# Fitting a nanobody to a Clostridium activating protein

This site poses a mixed chemical problem: greasy helical side chains lie among charged ones, next to a strand with backbone groups available for hydrogen bonding. A binder has to cover the grease without stranding the polar groups. The target is the anaerobic ribonucleoside-triphosphate reductase activating protein from Clostridium, possibly just one domain of it.

Target sequence: MNYAQIRKLDVTNGPNIRTTLFVSGCTHNCNGCFNKDQQNFNYGTPFTKETEDEFIKLTMNPMVKGVNILGGEPMQQIKDNTLLNLLRRIKKETKKPIWMWSGYTFEQIIDNPKRLELLKEVDVFNRWKI

Starting nanobody: EVQLLESGGGLVQPGGSLRLSCAASGRTFNIERTGWFRQAPGKGREFVATIRRSDGSTYYGDSVKGRFTISRDNSKNTAYLQMNSLRAEDTAVYYCAALLVLDDSPNGTILRLYWGQGTQVTVSS

Backbone model:
């Protein structure tokens, strides 16, 4: 999994101050997409174990009230368990609420067992209308 | 805030039937869908069935289609799962879930998923 950006103290997505991960890669092919570079799965930086440890540390900041998963398409980060392991660790170690954005419909998520595993770890799901 | 309470689980022989209930309480007006999911020992959670509150439309997982029927009673804020022709592979903890629409705008829809505590279904000869 690659990521385009981490915002340590994000005030523009979701309620309160949140730590935001922008994953790279999307096959939705949205017309007028602002983040065309983020459509490329190889864009940005590899999400390593060191990246995961740093992300958890950022979320421990008392000002951070939650976690956002945005980017290209988070529900396409299912080729391995990198994202799933991060979400489980956030729940276990920080107990802070997780918001995720996706262009998929609810049906498209629940029909895929790996997407359903991700959804189970999410507190609030934000669906883009494209 | 929504609370979900499942009931109706138990032990049944292969070929038997059970009816599960999911009673919703709290802020139930925002529920857009109610559904059933199941988790067998050592496996991930699997989609079973869902029903849309607005039009009653239903959707089923392939492994249960034709054997299970989801329905609702809006006067009791309760969804039901009728399980017929039960098989050993249907053995699992069954979870009710409610999908709430928190906000719906031209730019996107904000959804929240609530889970029940689960009810055990065991199909054994």
């Amino acid at each position: 999994m690659n990521y385009a950006q981490i915002r340590k103290l994000d005030v523009t997505n979701g309620p309160n101050i949140r730590t935001t991960l922008f994953v790279s890669g999307c096959t939705h092919n949205c017309n007028g997409c602002f983040n065309k570079d983020q459509q490329n799965f190889n864009y940005g930086t590899p999400f390593t174990k060191e990246t995961e440890d740093e992300f958890i540390k950022l979320t421990m900041n008392p000002m951070v009230k939650g976690v956002n998963i945005l980017g290209g398409e988070p529900m396409q980060q299912i080729k391995d368990n990198t994202l799933l392991n991060l979400l489980r660790r956030i729940k276990k170690e920080t107990k802070k609420p997780i918001w995720m954005w996706s262009g998929y419909t609810f049906e498209q998520i629940i029909d895929n067992p790996k997407r359903l595993e991700l959804l189970k770890e999410v507190d609030v799901f934000n669906r883009w209308k494209i | 805030e929504v609370q979900l309470l499942e009931s109706g689980g138990g032990l049944v022989q292969p070929g038997g039937s059970l009816r599960l209930s999911c009673a919703a309480s709290g802020r139930t007006f925002n529920i857009e869908r109610t559904g059933w999911f199941r988790q067998a020992p050592g496996k991930g959670r699997e989609f079973v069935a869902t029903i849309r509150r607005s039009d009653g439309s239903t959707y089923y997982g392939d492994s249960v289609k034709g054997r299970f029927t989801i329905s609702r009673d809006n006067s009791k804020n309760t969804a039901y799962l009728q399980m017929n022709s039960l098989r050993a592979e249907d053995t699992a903890v069954y979870y009710c879930a409610a999908l709430l629409v928190l906000d719906d705008s031209p730019n996107g829809t904000i959804l929240r998923l609530y889970w029940g505590q689960g009810t055990q279904v065991t199909v054994s000869s």

Every structure here, and every verdict on binding, comes from computation rather than measurement. Numbering runs sequentially along each chain, not by an antibody scheme. Each variant is compared with the incumbent, the best design so far, and swaps always refer to the binder.

## 1. E32Y, R33E and N107D

In the binder's CDR1, Glu32 has no steady contact, while Arg33 rests on target Phe106 and forms a salt bridge with target Glu107. CDR3's Asn107 grazes target Trp128 and Lys129. Do these swaps help, hurt or make no difference?

They are predicted to hurt. Tyr32 finds no partner, and Asp107 gains a backbone hydrogen bond to target Lys129. Glu33 now faces the like charge of target Glu107, the likeliest cause.

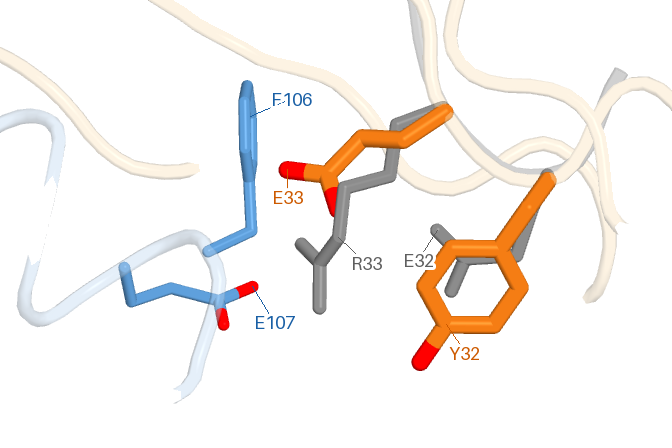
R33E and E32Y with target Phe106 and Glu107, showing old side chains in gray, new ones in orange and target residues in blue. Dashes in these pictures mark polar contacts in a single prediction; the text counts only contacts that most of the models share.

## 2. Y59W, L99I and L113M

CDR2's Tyr59 lies against target Glu107 and Asp111, hydrogen-bonding to the latter. In CDR3, Leu99 meets target Phe106 and Leu113 meets target Leu119. What happens to binding with these swaps?

It probably deteriorates. Ile99 keeps its contact and Met113 adds target Phe106, but Trp59 only brushes the acidic pair. Losing tyrosine's fit may be responsible.

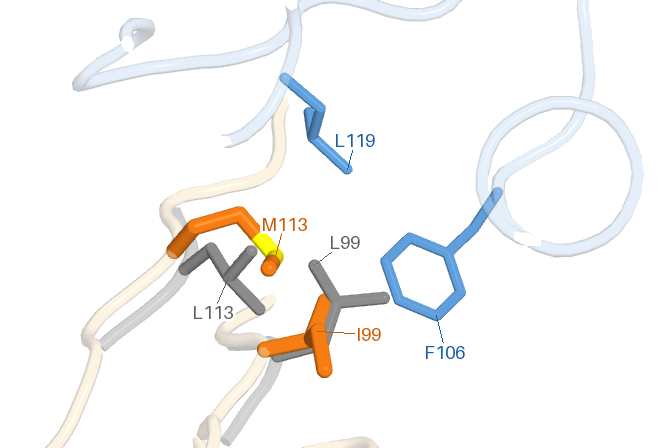
L113M and L99I with target Phe106 and Leu119.

## 3. S105T, I110N and R112I

In CDR3, Ser105 makes a backbone hydrogen bond with target Lys129, Ile110 leans on target Asn126, and Arg112 skims target Asp123 and Val124. Is the binder improved?

It appears not; predicted binding worsens sharply. No reliable pose emerges, so no contacts can assign the blame.

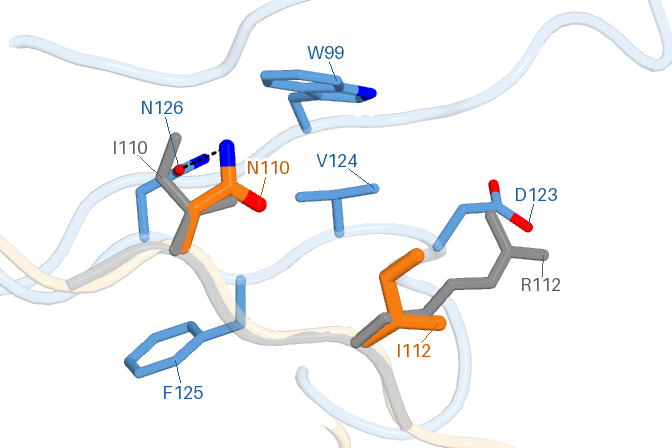
I110N and R112I with target Trp99 and the stretch from Asp123 to Asn126.

## 4. R33K

CDR1's Arg33 touches target Phe106 and pairs with target Glu107. Could lysine boost affinity?

Yes, the model suggests so, and R33K enters the incumbent. Lys33 keeps both interactions, so the contacts leave the gain unexplained. Together with the glutamate variant, this suggests that positive charge suits the position.

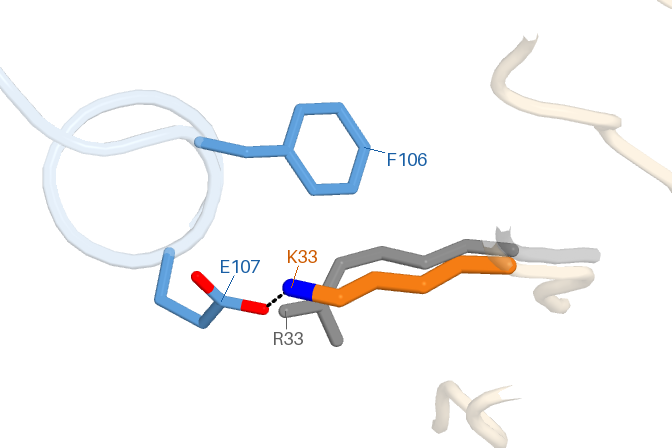
R33K with target Phe106 and Glu107.

## 5. T50P, N107W and T109S

CDR2's Thr50 lightly touches target Phe106 and Ile110. In CDR3, Asn107 grazes target Trp128 and Lys129, and Thr109 pairs its backbone with target Arg127. Would you expect a stronger or weaker binder?

Much weaker, by prediction, with no dependable pose. Proline lacks a backbone NH and might disrupt the binder's own strand, though its effect is not isolated.

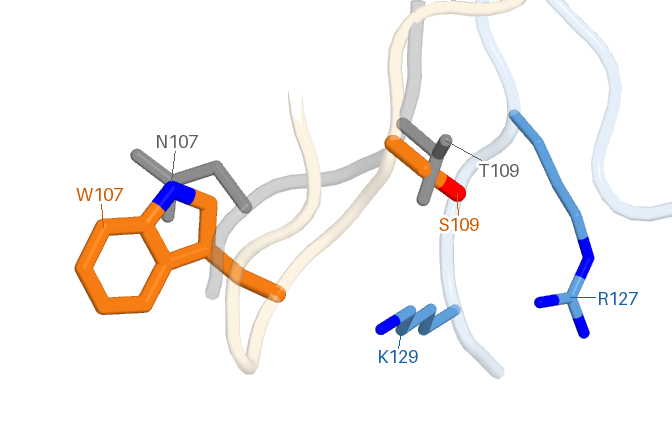
T109S and N107W with target Arg127 and Lys129.

## 6. Y59G

CDR2's Tyr59 covers target Glu107 and Asp111 and hydrogen-bonds to Asp111. How would you rate glycine here: helpful, harmful or neutral?

The prediction is harmful. Gly59 makes no lasting contact. Since tryptophan also met this acidic patch poorly, tyrosine's particular shape and hydroxyl seem to suit it.

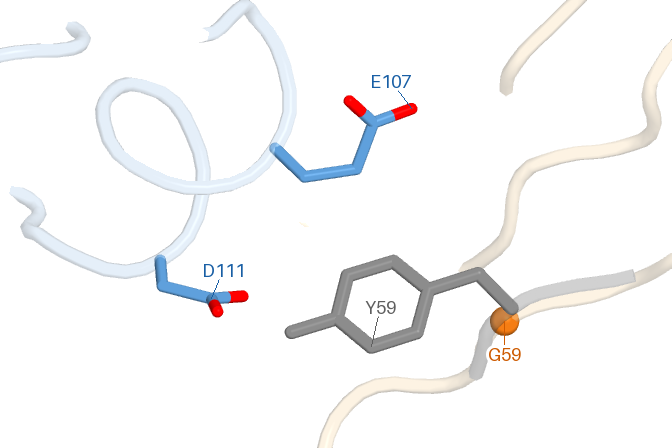
Y59G with target Glu107 and Asp111.

## 7. D104N, T109S and I110V

In CDR3, Asp104 forms a salt bridge with target Lys129, and Thr109 bonds to target Arg127's backbone. Ile110 now only skims target Val124, Phe125 and Asn126. What do these swaps do to binding?

It probably stays level. The salt bridge goes, Ser109 and Val110 behave like their predecessors, and binder Asn107 gains a backbone bond to target Lys129. The bridge may be dispensable, or its loss offset.

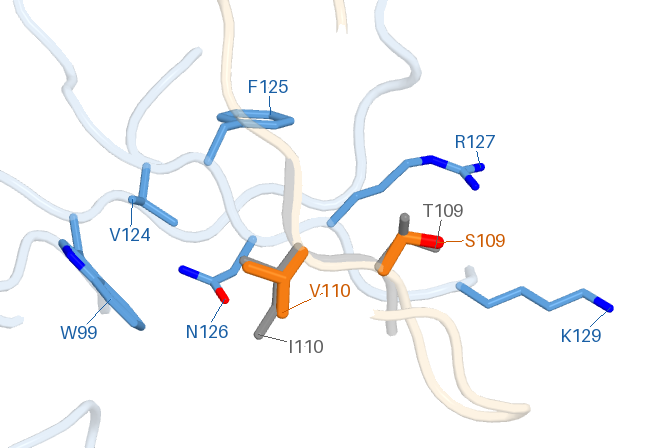
T109S and I110V with target Trp99, Val124 through Arg127, and Lys129.

## 8. S105A, T109M and L113F

CDR3's Ser105 and Thr109 make backbone bonds with target Lys129 and Arg127, respectively, and Leu113 now nestles against both target Phe106 and Leu119. Does this make a better binder?

Apparently not; modelled binding falls steeply. Yet all those contacts persist, and binder Met109 and Asn107 add others with target Lys129. Phe113 might fit its space poorly, but the contacts do not explain the drop.

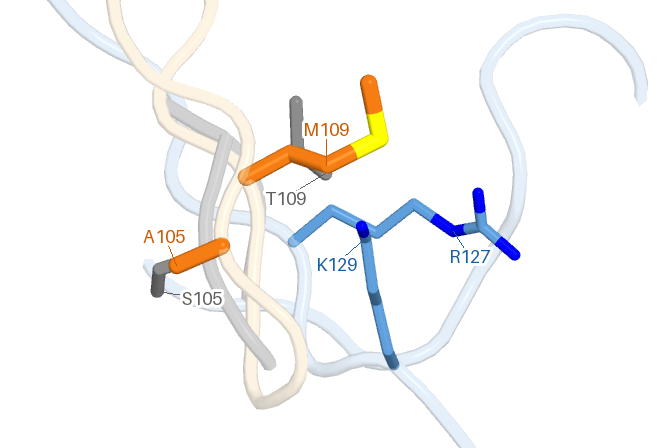
T109M and S105A with target Arg127 and Lys129.

## 9. F29S, N30S and I110R

CDR1's Phe29 and Asn30 have no steady hold on the target, while CDR3's Ile110 brushes target Val124, Phe125 and Asn126. Could these swaps raise affinity?

Yes, they are predicted to, and all three join the incumbent. The serines make no stable contact. Arg110 lies against target Trp99 and Val124 and hydrogen-bonds to target Asn126, while binder Leu102 also reaches that valine. Arginine's long stem and polar tip plausibly suit this mixed surface, although the serines may contribute.

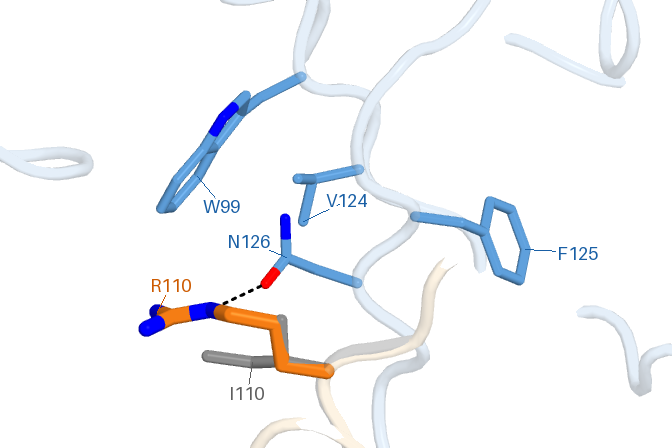
I110R with target Trp99, Val124, Phe125 and Asn126.

## 10. S105N

CDR3's Ser105 makes a backbone hydrogen bond with target Lys129. Would asparagine give a stronger or weaker binder?

Neither; predicted binding is comparable. The bond survives, as one might expect if it depends little on the side chain.

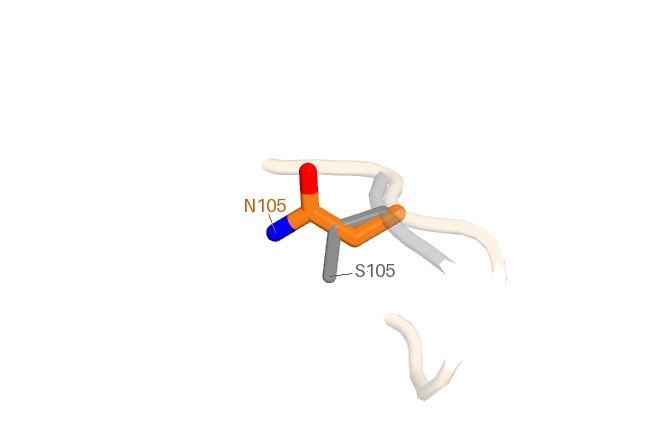
S105N, with no target residue near enough to draw.

## 11. G108F

CDR3's Gly108 makes only glancing contact with target Arg127 and Lys129. Does phenylalanine help, hurt or leave things unchanged?

It helps in the model, and G108F is carried forward. Phe108 settles against target Asn126 and Trp128, and binder Asn107 gains a backbone bond to target Lys129. The ring probably covers surface that glycine leaves bare.

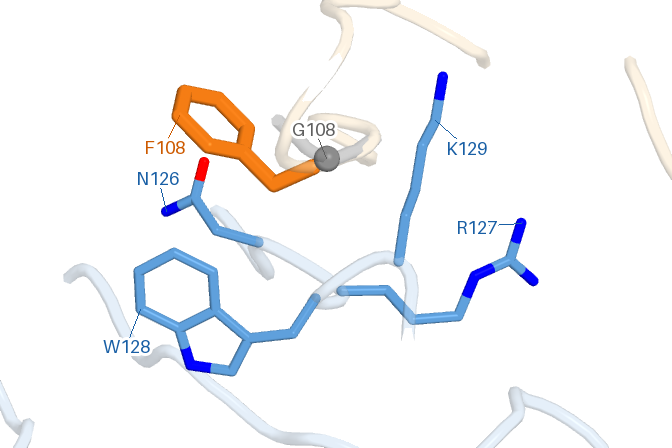
G108F with target Asn126 through Lys129.

## 12. D104A, N107H and F108W

In CDR3, Asp104 pairs with the charge of target Lys129 and Asn107 with its backbone, while Phe108 touches target Asn126 and Trp128. How does binding respond?

It probably holds steady. His107 keeps the backbone bond, and Trp108 retains target Trp128 but loses Asn126. Ala104 gives up the salt bridge, which again seems expendable.

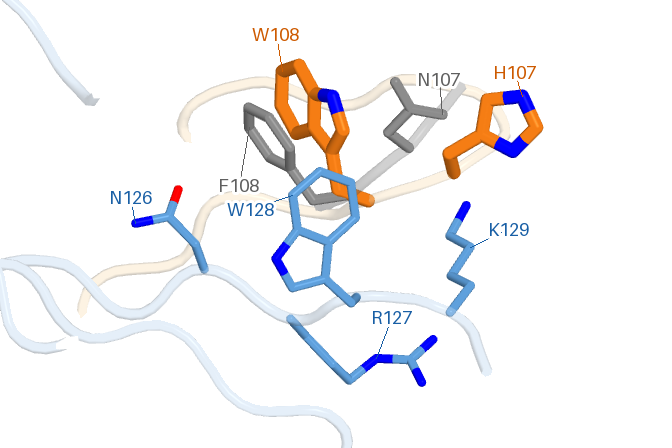
F108W and N107H with target Asn126 through Lys129.

## 13. P106Y

CDR3's Pro106 sits at the edge of target Lys129. Is tyrosine an improvement?

It appears not; predicted binding is essentially unchanged. Tyr106 is just as peripheral, so its ring presumably finds little to cover.

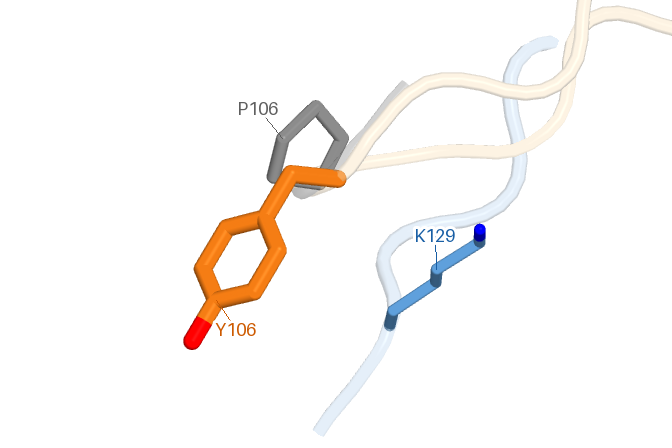
P106Y with target Lys129.

## 14. L99A

CDR3's Leu99 presses on target Phe106. Could alanine boost affinity?

No, computed binding stays about level. Ala99 loses the contact, and the interface shifts. Binder Arg45 gains contacts with target Leu116 and Glu117, and binder Thr109 hydrogen-bonds to target Lys129. Meanwhile, binder Tyr59 loses its bond to target Asp111, and binder Leu111 its packing against target Phe125. These changes may cancel.

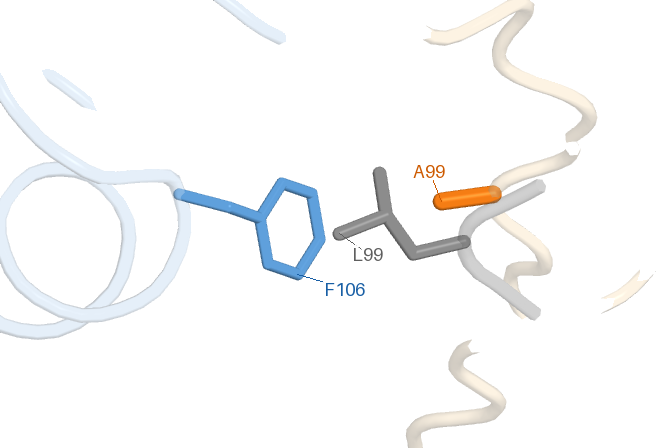
L99A with target Phe106.

## 15. T109Y

CDR3's Thr109 pairs backbone to backbone with target Arg127. With tyrosine, would you call the binder stronger or weaker?

Neither, according to the prediction. Tyr109 preserves the pairing and also rests on target Arg127 and Lys129. Covering these flexible side chains seems to add little.

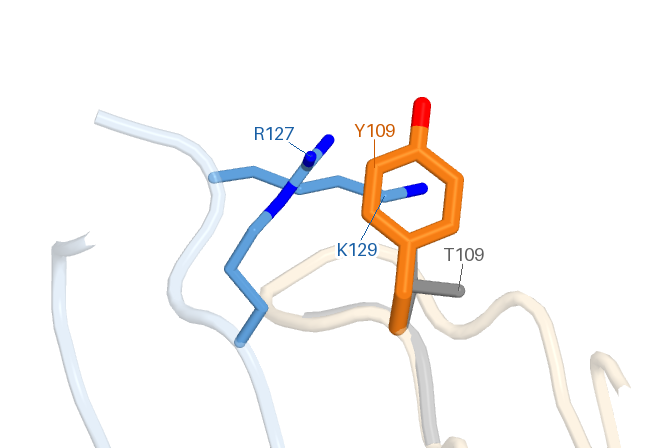
T109Y with target Arg127 and Lys129.

## 16. S105N

Ser105 still makes its backbone bond with target Lys129, now in a CDR3 carrying Phe108. Is asparagine helpful, harmful or neutral here?

Neutral, the model says. Asn105 again keeps the bond, suggesting that either small polar side chain serves.

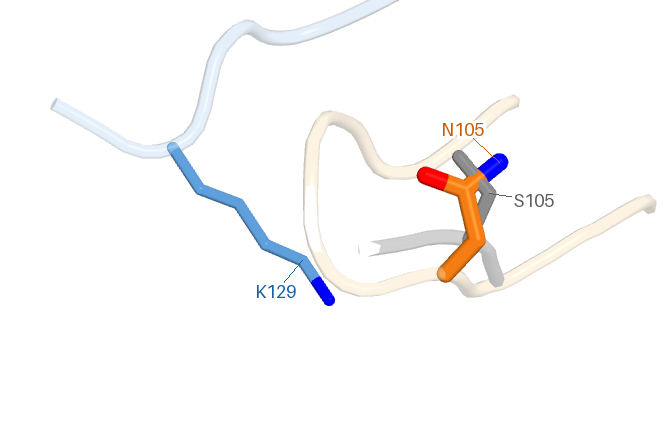
S105N with target Lys129.

## 17. E32Y, N107L and L113Y

CDR1's Glu32 now grazes target Arg127. In CDR3, Asn107 bonds to target Lys129's backbone, and Leu113 meets target Phe106 and Leu119. What becomes of binding?

It probably deteriorates badly. Tyr32 has no steady contact, Leu107 keeps the backbone bond, and Tyr113 adds target Phe125 to leucine's partners. As with phenylalanine, a ring at binder position 113 may be too bulky, though the contacts cannot establish that.

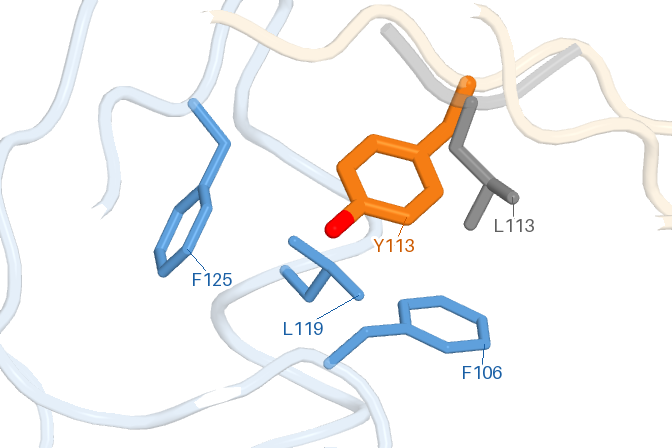
L113Y with target Phe106, Leu119 and Phe125.

## 18. N107S, R112S and L113G

In CDR3, Asn107 bonds to target Lys129's backbone, Arg112 brushes target Asp123, and Leu113 sits against target Phe106 and Leu119. Do these swaps improve the binder?

It appears not; predicted binding is far worse. Ser107 keeps its bond and Ser112 gains one to target Asp123's backbone, but Gly113 loses both hydrophobic partners. Uncovering that patch is the likeliest cost.

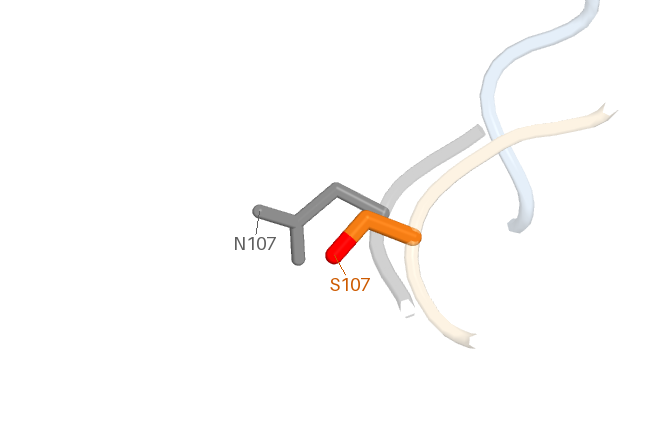
N107S, with no target residue close enough to show.

## What this target wants

The best design is variant 11, carrying F29S, N30S, R33K, G108F and I110R. It is predicted to bind far better than the start, with a confidently modelled interface.

Final sequence: EVQLLESGGGLVQPGGSLRLSCAASGRTSSIEKTGWFRQAPGKGREFVATIRRSDGSTYYGDSVKGRFTISRDNSKNTAYLQMNSLRAEDTAVYYCAALLVLDDSPNFTRLRLYWGQGTQVTVSS

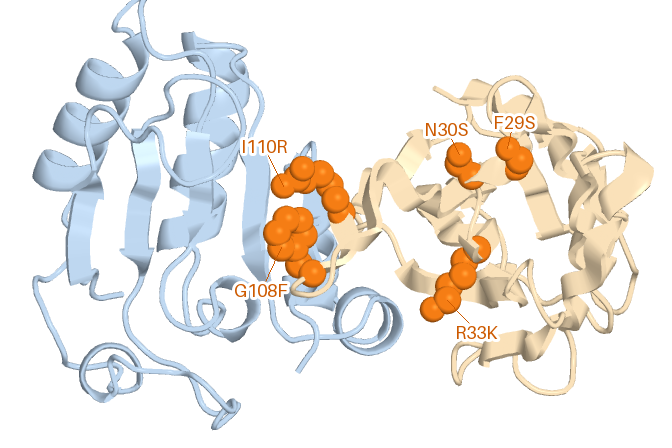
The final complex, with the target in pale blue, the binder in pale orange and side chains that differ from the start as orange spheres.

Along the target's strand and the loop after it, the predictions favor backbone pairing from binder positions 107, 109 and 111 to target Lys129, Arg127 and Phe125. They also favor an aromatic ring at binder position 108 against target Trp128 and, less certainly, arginine at 110 reaching target Trp99, Val124 and Asn126. Binder positions 104 to 107, 109 and 99 each tolerate some change.

On the helices, they favor binder Lys33 opposite target Glu107 and binder Tyr59 over target Glu107 and Asp111. Framework Phe37 and Phe47 cover target Ile110, with Phe37 also reaching Leu116, but neither is varied. Binder Leu113 looks worth keeping against target Phe106 and Leu119: every variant replacing it fares worse, though always alongside other swaps.

The predictions argue against stripping the side chain from binder position 59 and, more tentatively, against an acid at 33, proline at 50, or a ring or glycine at 113.